# Tuning a helical minibinder against an Omnitrophota endonuclease

The target is an endonuclease, or possibly one domain of it, from an unclassified Candidatus Omnitrophota bacterium: MASWVVYIIEKRGHYYAGMTTDLPHRLRQHQVAVAKYAEAQPSRHAAAQRERQIKGWSRAKKERLWTAGGR

The starting design is a 94-residue minibinder: SKEKKRLVKRIMKLADAIEEEPGKEKKYIKELEKIADDMEKYLRKRSKPALKVLKSYKKKAKKYLRKKNIEKALQYMTEARAVVDDFPLYDHLQ

Computed backbone of the complex, before any changes:
């Protein structure tokens, strides 16, 4: 079973949603100490669908994931 | 952009095929090379740092396909897709 994670990082004032099986490595590559948000997904396909959904959200809606407990 | 979306779809369709029918690694490596060539052309005129990262991830995806390590091959293919999808993110790396 793959351990797919969907995450959001902030860089230069922008949020970037992504997906990976190795979040620590991905964060190091982007020189980011912590993700703003991360959630597990049961498969690559599920992670891809969730990532696309999140990418379509407004900045404020993305921020709700880590400011209001994921609403 | 339409071109970016097509490239992203192509590599993810290949990833789907690999998951459903492992064991055709030579075929998959050839298909990956074709997709990667187009991704490199797309990035060459847009981001040198992203192009460099894409080439690294292509090399690793091919390595793990040859080793029949499907999980890691899919990981690097997914990351290659992300390089194309979010290439401005990589401009700070070099």
């Amino acid at each position: 079973m793959a351990s797919w994670v969907v995450y959001i990082i902030e860089k230069r004032g922008h949020y970037y949603a992504g997906m990976t099986t190795d979040l620590p490595h991905r964060l190091r590559q982007h020189q980011v100490a912590v993700a703003k948000y991360a959630e597990a997904q049961p498969s690559r396909h599920a992670a891809a669908q969730r990532e696309r959904q999140i990418k379509g959200w407004s900045r404020a809606k993305k921020e709700r994931l880590w400011t209001a407990g994921g609403r | 952009s339409k071109e970016k979306k097509r490239l992203v779809k192509r590599i993810m369709k290949l990833a789907d095929a690999i998951e459903e029918e492992p064991g055709k690694e030579k075929k998959y490596i050839k298909e990956l090379e074709k997709i990667a060539d187009d991704m490199e052309k797309y990035l060459r005129k847009r981001s040198k740092p992203a192009l460099k990262v894409l080439k690294s991830y292509k090399k690793k995806a091919k390595k793990y396909l040859r080793k029949k390590n499907i999980e890691k091959a899919l990981q690097y293919m997914t990351e290659a897709r992300a390089v194309v999808d979010d290439f401005p993110l990589y401009d700070h790396l070099q």

The site centers on the target's strands, around Tyr16 and Met19, bordered by helical residues including Arg26, Gln29, His30, Arg44, Glu51 and Lys55. The binder lays helix 4 across this surface, with helix 1 facing the target's Arg44 and helix 3 near its Gln29.

All structures here are computed, and the effect of each mutation is inferred from how a model rates the interface, with nothing measured. Each trial is made on, and compared with, the best design so far, called the baseline.

## Along helix 4

Trial 1, P88E, leaves predicted affinity about the same. The binder's Pro88, in helix 4, only grazes the target's Arg12, and glutamate does likewise without forming a salt bridge. Nearby, the binder's Tyr90, His92 and Leu93 give up contacts at no evident net cost. The baseline keeps proline.

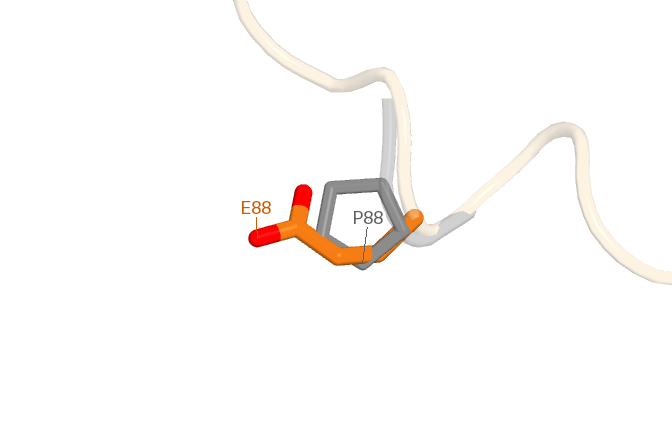
P88E in close-up, with the old side chain gray and the new one orange; target residues, blue in these views, are too distant to appear here. Throughout, dashed lines are the polar contacts of just the one model drawn; the text goes by what most predictions agree on, which may be fewer bonds.

With E79Q, trial 2 has lower predicted affinity and is set aside. The binder's Glu79 packs against the target's Arg26, whereas glutamine makes only glancing contact with that residue and the target's Thr20 and Thr21. The side chains are similar in size, so the likely loss is the negative charge beside the arginine.

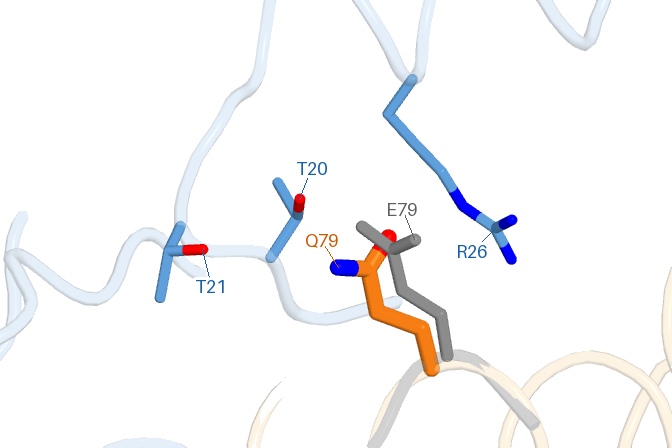
E79Q beside the target's Thr20, Thr21 and Arg26.

Trial 3 is L89V, and predicted affinity is essentially unchanged. The binder's Leu89 sits against the target's Ile9, Lys11, Tyr16 and His30. The shorter valine no longer reaches Ile9 but keeps the rest, suggesting that a compact aliphatic side chain is enough here. Leucine stays in the baseline.

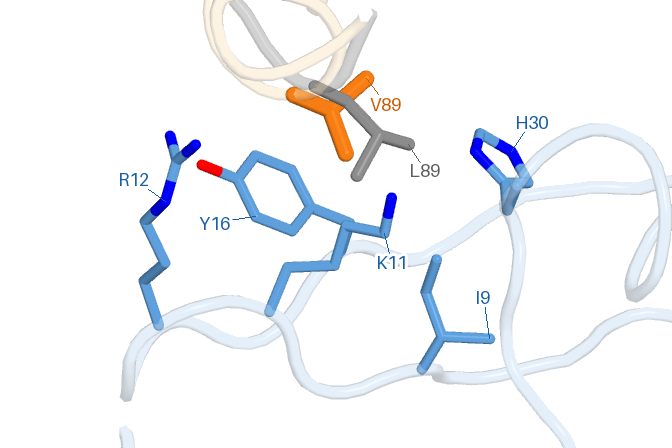
L89V among the target's Ile9, Lys11, Tyr16 and His30.

## The flanks at helices 3 and 1

Trial 4 combines Y57F/D86N, and predicted affinity is far lower. In the baseline, the binder's Tyr57 in helix 3 hydrogen-bonds to the target's Arg26 and Gln29, while its Asp86 in helix 4 rests on the target's Tyr16 and forms a salt bridge with Lys55. The pair removes a hydroxyl and a charge. The model cannot place this variant reliably, so neither mutation can be singled out, and both are dropped.

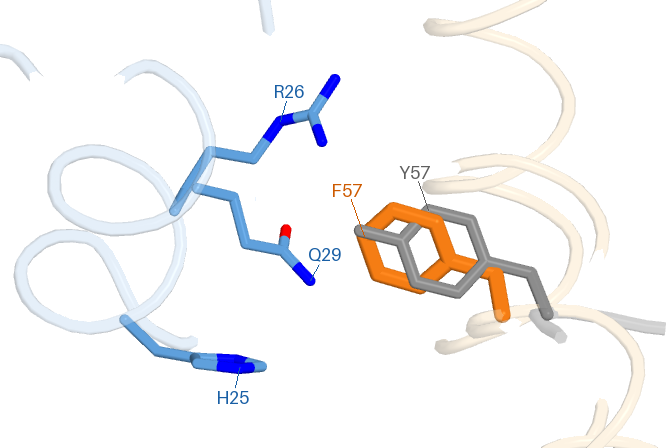
The Y57F mutation near the target's His25, Arg26 and Gln29.

Predicted affinity is lower for Y57P in trial 5. The binder's tyrosine packs on the target's Gln29 as well as making its hydrogen bonds, but proline only brushes Gln29. Proline also lacks the backbone NH that a helix normally uses, so distortion of helix 3 may contribute. Tyrosine stays.

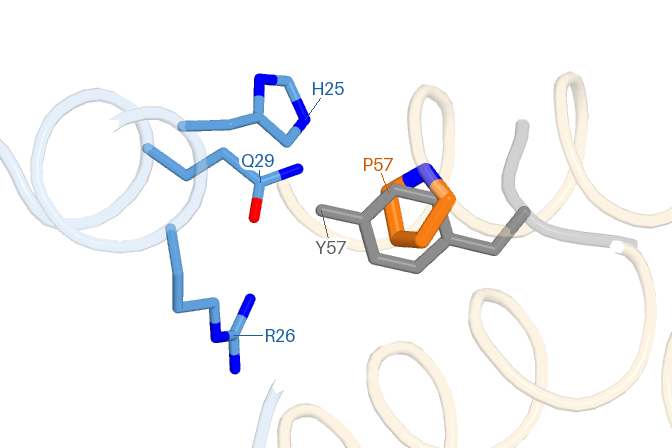
Y57P with the target's His25, Arg26 and Gln29.

Trial 6, A15W, gives lower predicted affinity. The binder's Ala15 in helix 1 scarcely meets the target's Arg44, and tryptophan packs against it. Other contacts shift too: the binder's Glu19 gains a hydrogen bond to the target's His45, while its Tyr57 loses the one to Gln29. The large ring may nudge the binder into a less favorable position, and it is not kept.

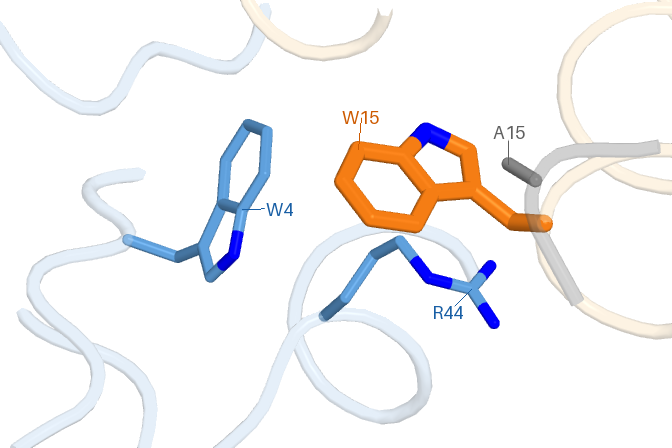
A15W alongside the target's Trp4 and Arg44.

For E19N/L89F in trial 7, predicted affinity is much lower. The first mutation removes the charge with which the binder's Glu19 pairs with the target's Arg44. The second puts a rigid ring where leucine meets the target's Tyr16 and His30. With no dependable model of the complex, this trial cannot separate the two effects. The baseline is unchanged.

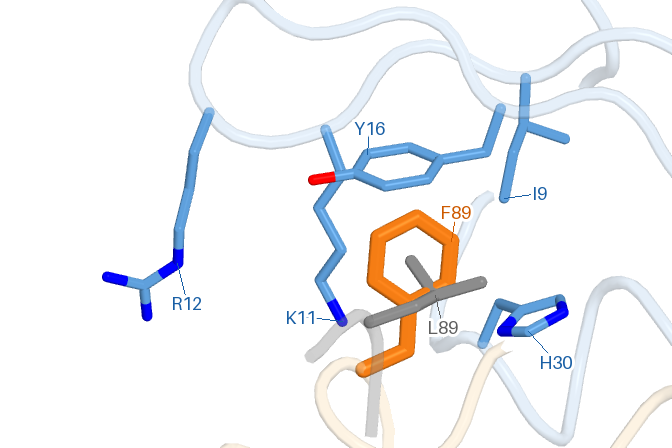
The L89F mutation surrounded by the target's Ile9, Lys11, Tyr16 and His30.

Y57H, in trial 8, makes little difference to predicted affinity. Histidine falls short of tyrosine's hydrogen bonds and only skims the target's Arg26 and Gln29. Those bonds therefore look dispensable, which makes backbone strain a more plausible explanation for the proline result. The baseline retains Tyr57.

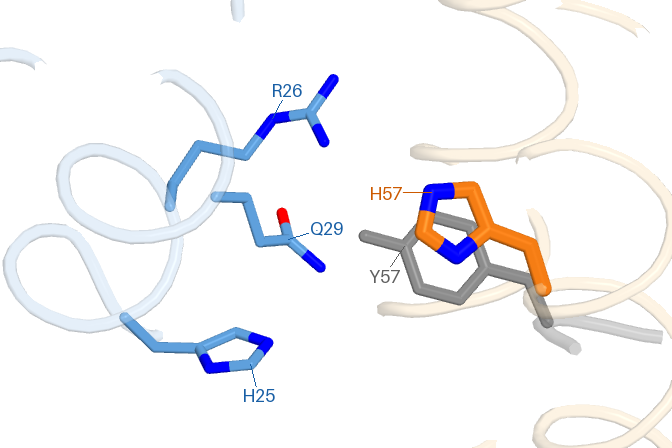
Y57H facing the target's Arg26 and Gln29.

## Helix 4 and the tail

Trial 9 makes Q75R, and predicted affinity is higher. The binder's Gln75, early in helix 4, hydrogen-bonds to the target's Thr21. The longer, positive arginine instead reaches Asp22 in the same target loop, packing against it and forming a salt bridge, which plausibly explains the gain. Arg75 joins the baseline.

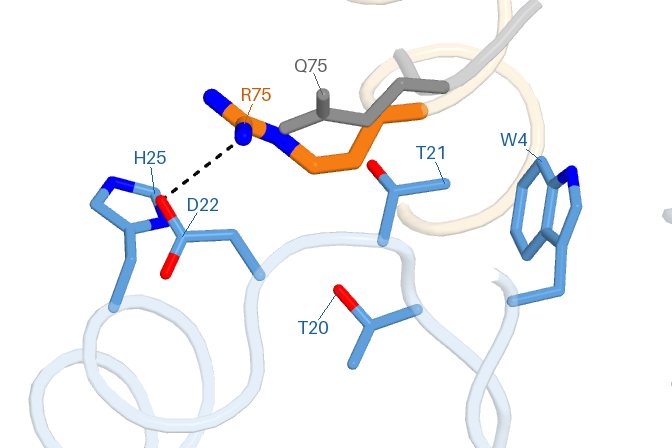
Q75R by the target's Trp4, Thr21 and Asp22.

In trial 10, D86H raises predicted affinity. Histidine gives up aspartate's salt bridge with the target's Lys55, keeps the packing on Tyr16 and adds a hydrogen bond to the backbone of the target's Ala17. A ring that can also hydrogen-bond seems well suited to this strand surface. Meanwhile, the binder's Arg75 loses its salt bridge with the target's Asp22 and settles on Trp4 and Thr21, so that bridge is apparently not essential. The baseline now carries Arg75 and His86.

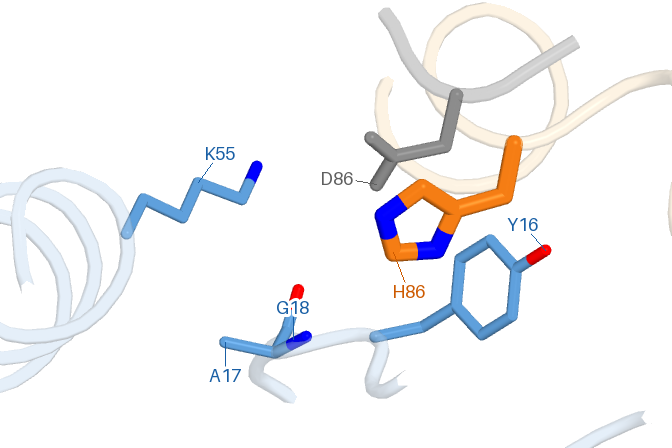
D86H next to the target's Tyr16, Ala17 and Lys55.

Trial 11, R75N/L89F, has far lower predicted affinity. Asparagine keeps arginine's contact with the target's Trp4 but loses Thr21. Phenylalanine touches the target's Lys11, Tyr16 and His30, as leucine does in this baseline, and adds Ile9. These modest differences do not explain so large a drop or show which mutation causes it. Neither is carried forward.

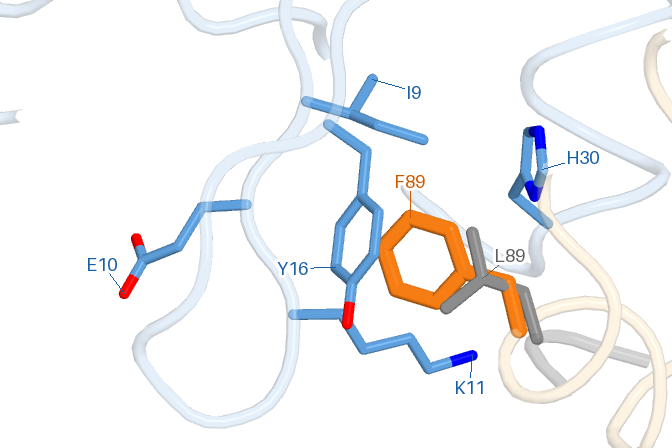
The L89F mutation against the target's Ile9, Lys11, Tyr16 and His30.

Predicted affinity falls with H92Y in trial 12. In the current baseline, His92 in the binder's tail hydrogen-bonds to the backbone of the target's Gln29 and packs on Gln31. Tyrosine lies against the target's Arg12 instead. The binder's Leu93 picks up Gln31, but the backbone hydrogen bond is gone, which may account for the decline. Histidine stays.

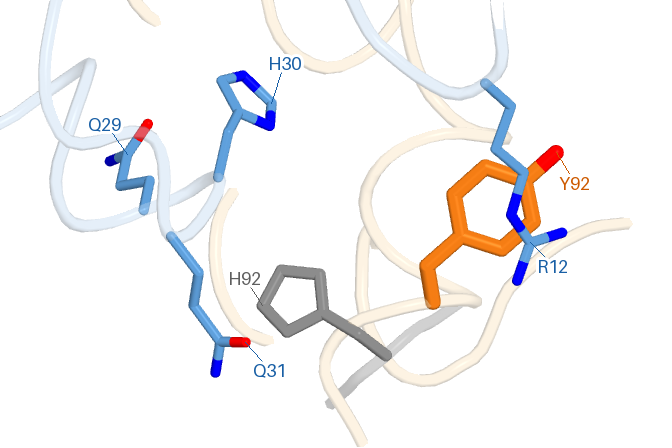
H92Y amid the target's Arg12, Gln29, His30 and Gln31.

Trial 13 tests L89F alone, and predicted affinity is far lower. Compared with leucine, the ring gains the target's Ile9, loses Lys11 and keeps Tyr16 and His30. Since valine is tolerated, the likely problem is that phenylalanine is too bulky or rigid to seat well. This mutation could account for the drop in trial 11, and perhaps trial 7, leaving the effects of R75N and E19N unresolved. Leu89 remains.

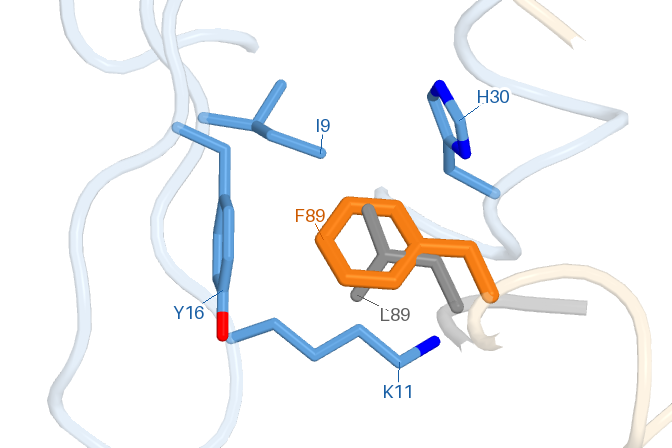
L89F with the target's Ile9, Lys11, Tyr16 and His30.

## Helix 1 and the face of helix 4

With A15L in trial 14, predicted affinity drops sharply. The binder's Ala15 packs on the target's Arg44 in this baseline, and leucine does too. Elsewhere, the binder's Met12, Arg75 and Glu79 lose their packing on the target's Met19, Trp4 and Thr20, respectively, although other contacts appear. As with tryptophan, extra bulk may displace the binder, but the contacts do not explain the size of the penalty. Alanine is kept.

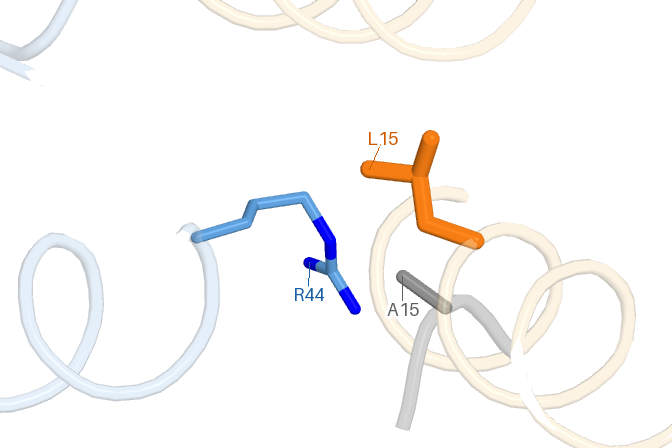
A15L opposite the target's Arg44.

Trial 15, A15P/A82M, leaves predicted affinity roughly level. Proline in helix 1 makes less contact with the target's Arg44 than alanine does. In helix 4, the binder's Ala82 hardly reaches the target's Arg26, whereas methionine packs on Gly18, Met19 and Arg26. The mutations could each be neutral or could cancel out, and the baseline takes neither.

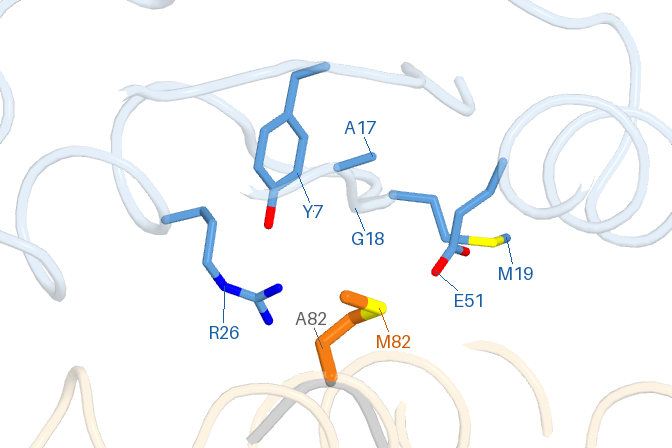
The A82M mutation near the target's Gly18, Met19 and Arg26.

Trial 16 pairs R75T/D85E, and predicted affinity is higher. Threonine packs on the target's Trp4 and Thr21, as arginine does, with a much smaller side chain. Glutamate preserves the salt bridge from the binder's position 85 to the target's Lys55, though it comes close to the like-charged Glu51. The binder's Glu19 gains packing on the target's Arg44, while its His86 loses the backbone hydrogen bond to Ala17. The contacts give no clear reason for the gain, and neither mutation can be credited alone. Both enter the baseline.

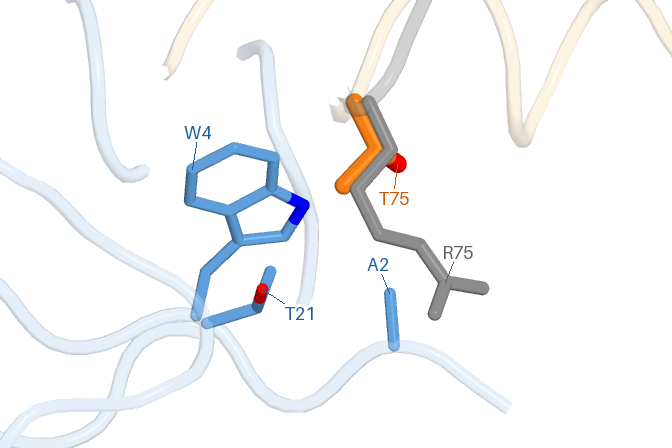
The R75T mutation beside the target's Ala2, Trp4 and Thr21.

## What this target wants from a binder

The best design overall carries Q75T/D85E/D86H, with a confidently modelled interface and far higher predicted affinity than the start: SKEKKRLVKRIMKLADAIEEEPGKEKKYIKELEKIADDMEKYLRKRSKPALKVLKSYKKKAKKYLRKKNIEKALTYMTEARAVVEHFPLYDHLQ

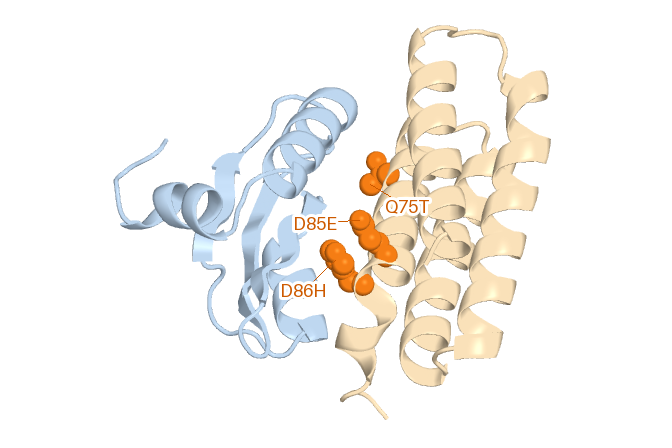
The whole final complex, with the target pale blue, the binder pale orange and side chains that differ from the start as orange spheres.

The predictions favor an interface carried mainly by the binder's helix 4. Position 89 suits leucine or valine against the target's Lys11, Tyr16 and His30. Position 86 prefers histidine to aspartate beside the target's Tyr16, and position 79 prefers glutamate to glutamine beside Arg26, where the best design forms a salt bridge. Arginine improves on glutamine at position 75, but the charge seems optional: the best design has threonine there, joining the binder's Thr78 against the target's Trp4.

Complementary charges line the modelled interface. The binder's Arg81 pairs with the target's Glu51, its Glu85 with Lys55, and its Asp16 and Glu19 with Arg44, although none of these pairs is tested in isolation. At the edges, the predictions favor a small residue at binder position 15 and histidine at 92, near the target's Gln29 backbone, while position 57 accepts tyrosine or histidine.

The changes they argue against are phenylalanine at binder position 89, leucine or tryptophan at 15, proline at 57, tyrosine at 92 and loss of the charge at 79. Extra bulk at 15 and 89 is especially deceptive, because it can make new contacts while lowering predicted affinity.